# Mutating a minibinder against a bacterial class II aldolase/adducin family protein

The target was a class II aldolase/adducin family protein from bacteria.

Target sequence: MSKAKVTDLKRHYPDLAPDKEYPPLKFKSLKGTVSAAEWEARVDCACAYRLVRHYDMHDLIYNHISARIPGTEEFLLNPFGLLYEEMCASSLIKVDLKGKVLWEPDWPAGLNYTFNLAGFVIHGAIHEAKPDIHCVIHTHSLAGMAVASLKKGVLPMTQTAMRFSKIAYHDYEGVVLEMDERRRLLENLGDCEVMLLRNHGTLAVGKTVGEAFNNIYRLERACRAQLLAQSANDEILLPAAAVIEKTAHLYKPGTRRQMGLLEWPAMRRLADRIDPSYKT

Starting binder: SEVERIVKELLKDAKDDDEANRIFLKLAKYYQRQGDIDAVFEVLEYAIEFNGGSTEPIEDFFI

Predicted complex (target, then binder):
Amino acid sequence: MSKAKVTDLKRHYPDLAPDKEYPPLKFKSLKGTVSAAEWEARVDCACAYRLVRHYDMHDLIYNHISARIPGTEEFLLNPFGLLYEEMCASSLIKVDLKGKVLWEPDWPAGLNYTFNLAGFVIHGAIHEAKPDIHCVIHTHSLAGMAVASLKKGVLPMTQTAMRFSKIAYHDYEGVVLEMDERRRLLENLGDCEVMLLRNHGTLAVGKTVGEAFNNIYRLERACRAQLLAQSANDEILLPAAAVIEKTAHLYKPGTRRQMGLLEWPAMRRLADRIDPSYKT
Amino acid sequence: SEVERIVKELLKDAKDDDEANRIFLKLAKYYQRQGDIDAVFEVLEYAIEFNGGSTEPIEDFFI
């Protein structure tokens, strides 16, 4: 990399002082300028951000939802620096599997938002290894973090919890991501639809945005119900092992309908009633 | 390394540690946008070393 490249870096990313004003962010709509498949992926992904916020599974500007553009090896991620309620279809950054930015918003002078590195490394690894997965959701919800801090994790105490045939677990490895963690995380995830990141949070995957959202929502409900039951400080009633196995089998992919197909249109209508600006 | 050479060149303009750390963050974001993840980690490792082993200046890449 030459002195010309160093000069280009200084021109592209000038040294910025914080502005005392915090102007509202506005995004020129990409509708009609991107493919129909990309636009719908953008709308669904933005909707998911708004729903995570609505259900209090958000953590300020942190975490990420990614969506693959169908038929491509390209996917969408949030700009790190925006709240979940600020997400819209045109705010999402498009990247390839290497993390190269293929498109991003024009940021006002003084802003240098981009996607979160750890988010890309983990989401990108999943999308690369699992081409049929179109959405990955990670949260630091309070209930998710709480159950992820319990040695036994999610207990099979409710039908909601038993609906997961298997729940993956990944040990906390620290703040700074090691590249080998991608391999360990993928091994731990296996063919599971959800994962507890121990001492950290939750992760869900889906073949569609709607399926991934259904999975993270069901996991969140399972965590909340468990914490409520455990807070009673009384013995937990677990079903017999055969009932647990029978219930999990009925909800395995391939033995049940694809989750998210019925649910997602209703969730889109809910998001529209709350604030339809996610579609801009 | 080429990354190390560029870091040293950019740091010539830094007047203090805060400015140096902003340079590390800008350079890491530049490589990240290019899809050069190996270069990103190389810059972040340099930033950690520059700060005496502290990860505080670069934590936002991981949280």

Every structure and outcome here reflects how a prediction model saw the interface, and none was measured at the bench.

## Around the target's Leu117

Round 1 introduced Q32L/I37F, and the variant came out far behind the starting design in the prediction. On binder helix 2, Gln32 had hydrogen-bonded to the backbone of target Phe115 while lying against that residue and Leu117. On helix 3, Ile37 had rested on target Phe120 and Met179. Leucine cannot make that hydrogen bond, and phenylalanine may have been too bulky, but the model could not place the variant with confidence and neither mutation could be singled out. The starting design remained the reference.

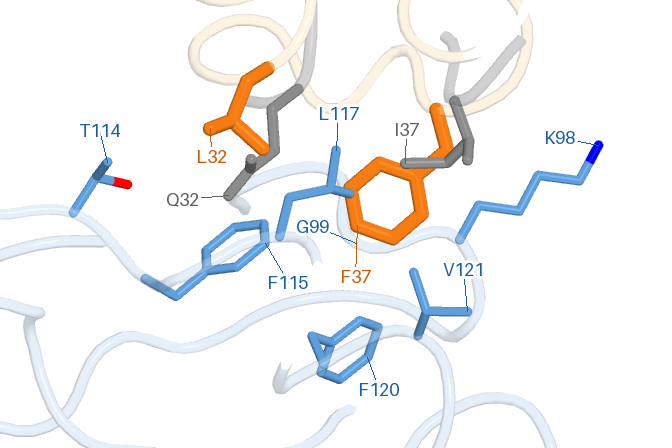
Q32L/I37F near target Phe115, Leu117 and Phe120, with old side chains in gray, new ones in orange and target residues in blue. In every panel, a dashed line is a polar contact in that particular model; the text follows the consensus of the predictions, so the two can differ.

Round 2 tried Y31N/F41Y, and predicted affinity stayed about level. Binder position 31 only grazed target Met1 with either side chain. Tyr41, on binder helix 3, kept the phenylalanine's contacts with target Leu117 and Met179, and also reached Leu177, hydrogen-bonding to its backbone. Meanwhile, binder Lys29 let go of target Asn112 and Thr114, so a gain and a loss may have cancelled. The pair was not kept.

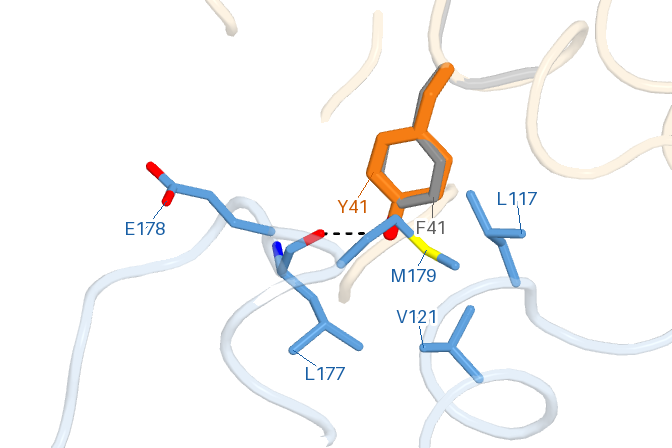
F41Y among target Leu117, Leu177 and Met179.

Round 3 made F41Y alone, and predicted affinity rose. The ring again lay against target Leu117 and Met179, with a hydrogen bond to the Leu177 backbone, and binder Lys26 picked up target Pro14. Tyrosine probably suited this spot because it preserved the hydrophobic packing while offering a hydroxyl to a nearby peptide group. By comparison, Y31N seemed to have offset that benefit in round 2. The F41Y design became the reference.

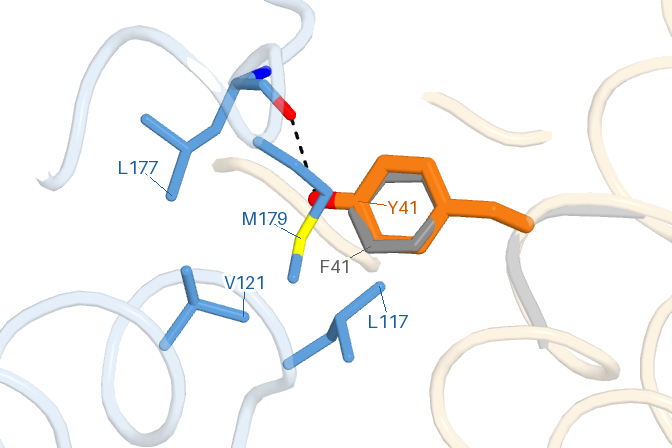
F41Y with target Leu117, Val121, Leu177 and Met179.

Round 4 added G35W/D60L, which left the design far less likely to bind, by the model. Gly35, in the loop between binder helices 2 and 3, had sat at the edge of target Lys98, Gly99 and Lys100, and the backbone of binder Asp60 had hydrogen-bonded to target Asn116. No reliable complex emerged. Glycine allows turn geometries that other residues resist, so tryptophan may have strained or crowded the loop, though D60L could also have contributed.

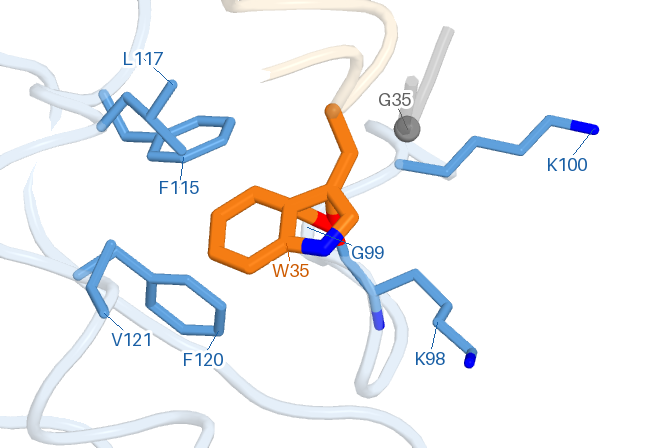
G35W beside target Lys98, Gly99, Lys100 and Phe120.

With V40Y/Y41R in round 5, predicted affinity fell sharply. Binder Val40 and Tyr41 had both leaned on target Leu117, with Tyr41 also engaging Met179 and the Leu177 backbone. The variant had no convincing placement. A large ring in place of valine and a charge against a hydrophobic surface were both plausible causes.

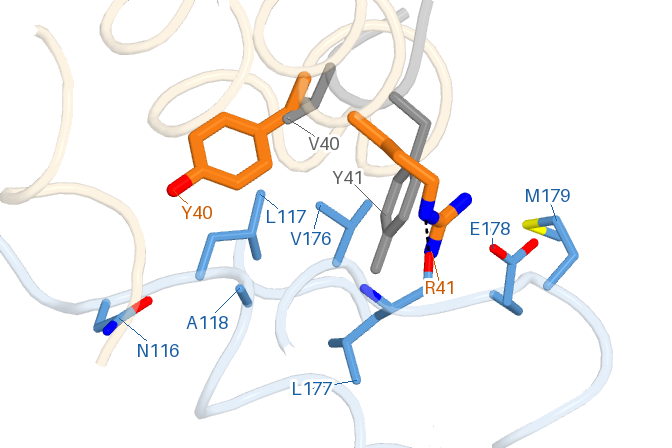
V40Y/Y41R facing target Leu117, Leu177 and Met179.

## Helix 2 and its neighbours

Round 6 tested E9R/R33N and finished far behind the reference in the prediction. Binder Glu9 had simply touched target Val6. Binder Arg33 had done much more, forming a salt bridge with target Glu104, hydrogen-bonding to Asn112 and the Tyr113 backbone, and pairing main chain to main chain with Val101. Asparagine is short and neutral, so loss of that network seemed the likelier reason that the model found no dependable pose, although R33N was never tested alone.

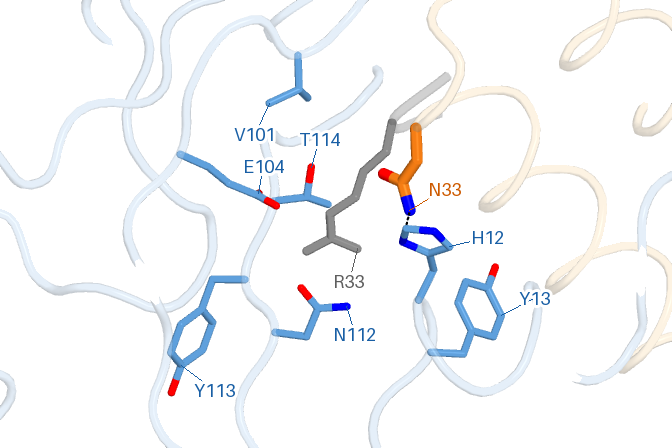
R33N near target Val101, Glu104, Asn112 and Tyr113.

Round 7 combined Q32L/V40A, and the model judged binding much less likely. The variant's position on the target was too uncertain to read. Leucine could not reproduce binder Gln32's hydrogen bond to the target Phe115 backbone, and alanine offered less surface than binder Val40 had presented to target Leu117. Q32L had now appeared in two large losses, each time with a companion mutation.

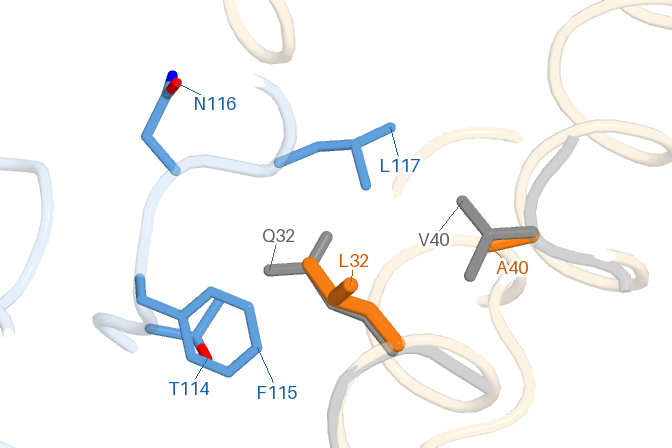
Q32L/V40A alongside target Phe115, Asn116 and Leu117.

Round 8 made the single mutation R22K, with essentially no change in predicted affinity. Binder Arg22 had formed a salt bridge with target Asp15, whereas the lysine found no lasting partner. Binder Lys26 also stopped packing against target Tyr13 and Pro14. The salt bridge apparently contributed little, as is common for ion pairs exposed to water. The reference stayed as it was.

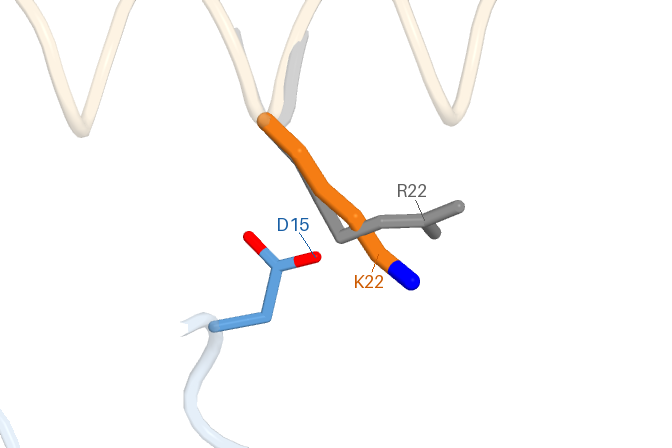
R22K next to target Asp15.

In round 9, R5Q/V40W sent predicted affinity steeply down. Binder Arg5 had hydrogen-bonded to the backbone of target Met1, and binder Val40 had sat against target Leu117. The model could no longer settle on an arrangement for the complex. Tyrosine, alanine and tryptophan at position 40 had all accompanied large losses, which suggested a space suited to valine, though none was tried alone.

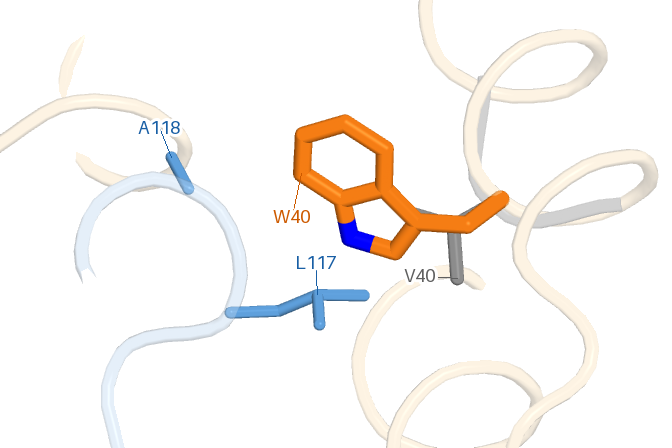
V40W beside target Leu117 and Ala118.

## The binder's tail and the target's 114–118 and 175–177 segments

Round 10 brought in G35D/E59M and came out far behind in the prediction, without a trustworthy pose. Glu59, in the binder's C-terminal tail, had made no consistent target contact, and binder Gly35 had only brushed target residues 98 to 100, so lost contacts did not explain the result. A need for glycine in that turn would fit both this round and round 4, but remained an inference.

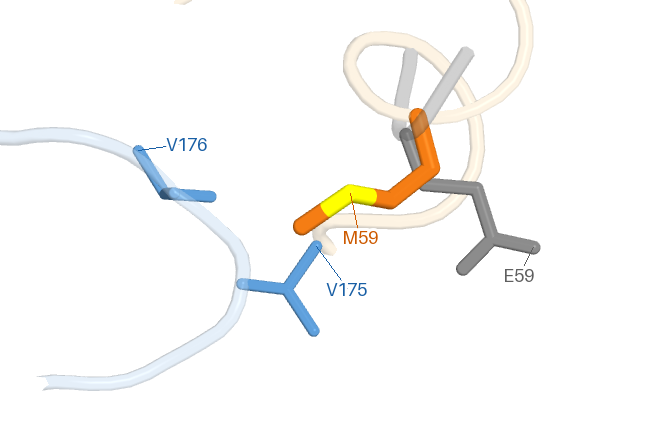
E59M near target Val175 and Val176, with the variant superimposed on the earlier design's pose.

Round 11 brought in R22A/T55I and came out ahead in the prediction. In the binder's tail, Thr55 had touched target Val176, and isoleucine spread across both Val175 and Val176. Binder Ala22 gave up the salt bridge to target Asp15 and just skimmed Tyr13. Hydrogen bonds from binder Glu2 and Arg5 to target Met1, and from binder Lys26 to target Tyr13, also disappeared. A better hydrophobic match to the valines was a reasonable explanation, though the mutations were not separated. Both joined F41Y in the reference.

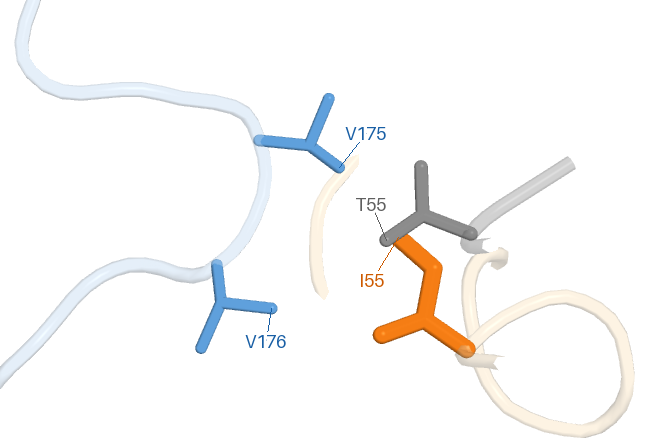
T55I against target Val175 and Val176.

Round 12 tested Q32R alone, and predicted affinity dropped a long way. Where binder Gln32 had fitted against target Phe115 and Leu117 and bonded to the Phe115 backbone, arginine gave no credible complex. Arginine can donate hydrogen bonds too, so polarity alone seemed insufficient. Together with the leucine variants, this pointed to a need for glutamine's particular reach and neutral amide.

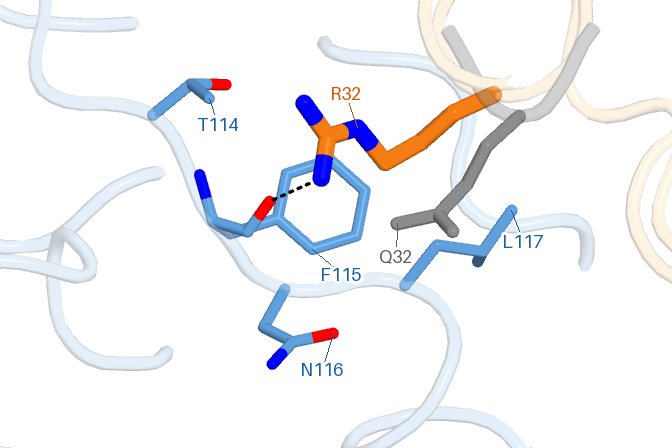
Q32R by target Thr114, Phe115 and Leu117.

Round 13 paired K15R/F62Y, making the design much less likely to bind, by the model. Binder position 15 had no stable contact before or after. Binder Phe62 had nestled among target Leu117, Val175, Val176 and Leu177, but tyrosine held only the valines. New contacts with target Met1, Leu9 and Pro14 did not compensate. The hydroxyl that helped at position 41 was probably unwelcome in this hydrophobic site, although an effect of K15R could not be excluded.

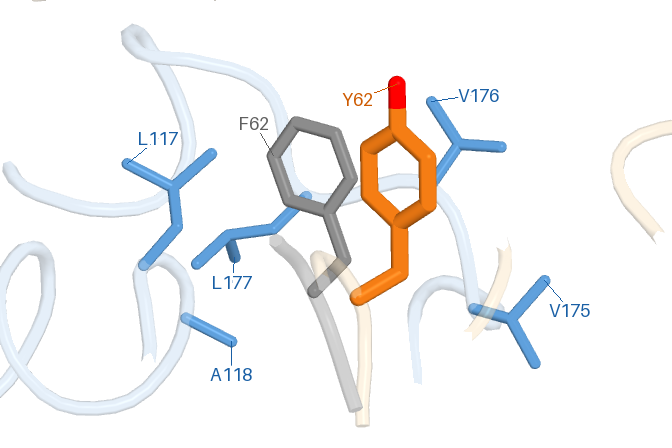
F62Y among target Leu117, Val175, Val176 and Leu177.

Round 14 changed the same position alone, as F62N, and predicted affinity fell heavily. The asparagine left the hydrophobic site for target Phe80 and Asn116 and hydrogen-bonded to the Phe115 backbone. The pose shifted: binder Ile55 lost target Val175 and Val176, and binder Asp60 lost target Phe80, while binder Gln32 gained a hydrogen bond to target Thr114. The new polar contacts seemed a poor substitute for a nonpolar ring anchoring the tail.

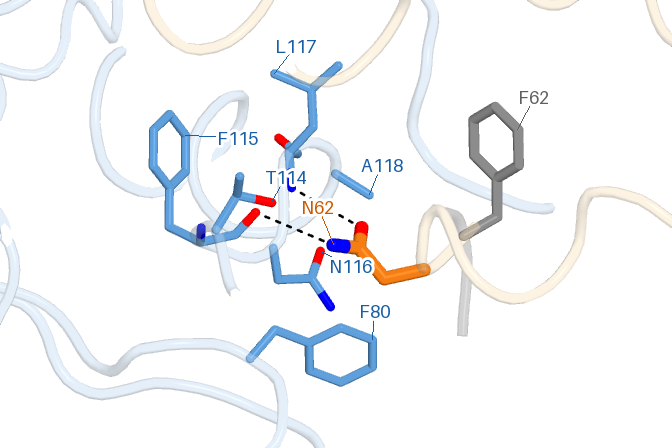
F62N near target Phe80, Phe115 and Asn116, with the old binder superimposed on the new pose.

## Along helices 2 and 3

Round 15 made D38E, which drew level with the reference in the prediction. Neither acid at this position on binder helix 3 engaged the target consistently, so a longer side chain of the same charge presumably had little to alter. It was not carried forward.

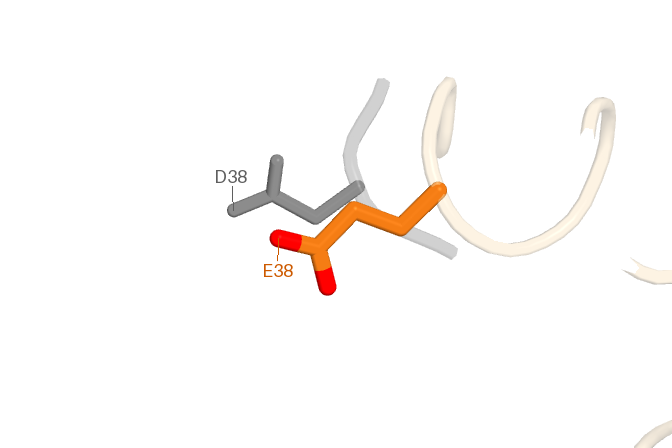
D38E on the binder, with no target residue near enough to draw.

Round 16 tried K26N/I37L, and the design was more likely to bind, by the model. Binder Lys26 had by then been resting only on target His12. Asparagine hydrogen-bonded to target Asn112 and the backbones of Leu9 and Arg11, and lay against Leu9 and Tyr13. Nearby, binder Asp13 and Ile23 gained contacts with target Lys10, and binder Ala22 with target His12. Binder Leu37 kept the isoleucine's contact with target Phe120 but lost Leu117 and Met179. The contacts suggested that the compact amide drove the gain by pairing with the target's main chain, though no variant isolated it. Both mutations were kept.

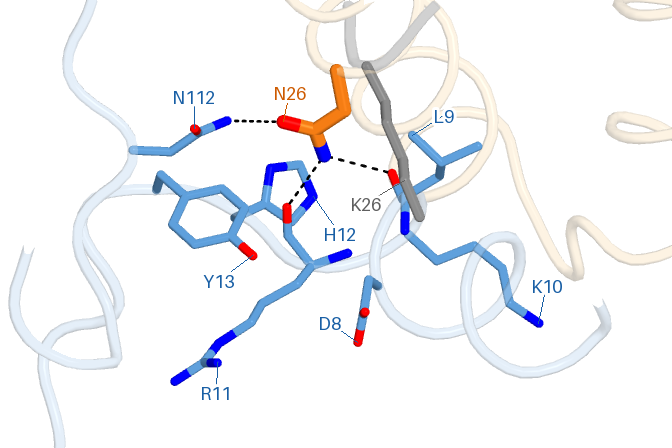
K26N among target Leu9, Arg11, Tyr13 and Asn112.

## The whole interface

The round 16 design was the best overall. It carried R22A/K26N/I37L/F41Y/T55I, had a confidently modelled interface, and came out far ahead of the starting design in the prediction.

Final binder: SEVERIVKELLKDAKDDDEANAIFLNLAKYYQRQGDLDAVYEVLEYAIEFNGGSIEPIEDFFI

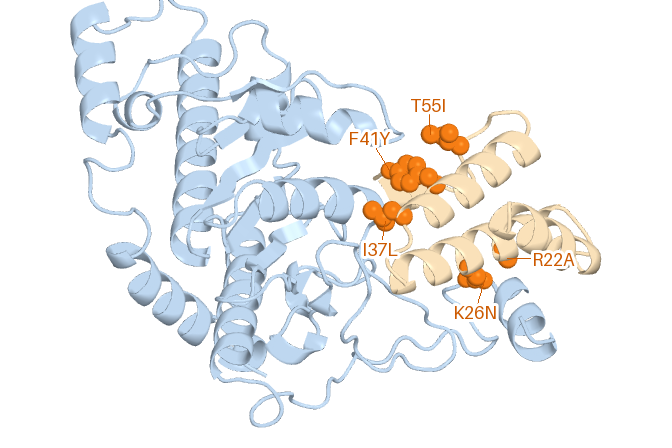
The final complex, with the target in pale blue, the binder in pale orange and the side chains that differ from the start as orange spheres.

The predictions favored a binder that covered the target's hydrophobic surface at Leu117, Phe120, Val175 to Leu177 and Met179 with closely fitted side chains. On the binder, that meant leucine or isoleucine at 37, valine at 40, isoleucine at 55 and phenylalanine at 62, with tyrosine at 41 to combine packing with a hydrogen bond. Around that patch, they favored polar binder residues able to reach the target's backbone: Asn26, Gln32 and Arg33, the last also pairing with target Glu104.

The changes to avoid, by the model, were replacing binder Gln32 and putting a polar group at 62. Paired mutations argued less directly against resizing Val40, charging position 41, shortening Arg33 or replacing Gly35. The salt bridge to target Asp15 and the hydrogen bonds to target Met1 appeared dispensable, since predicted affinity rose in a design that had lost them.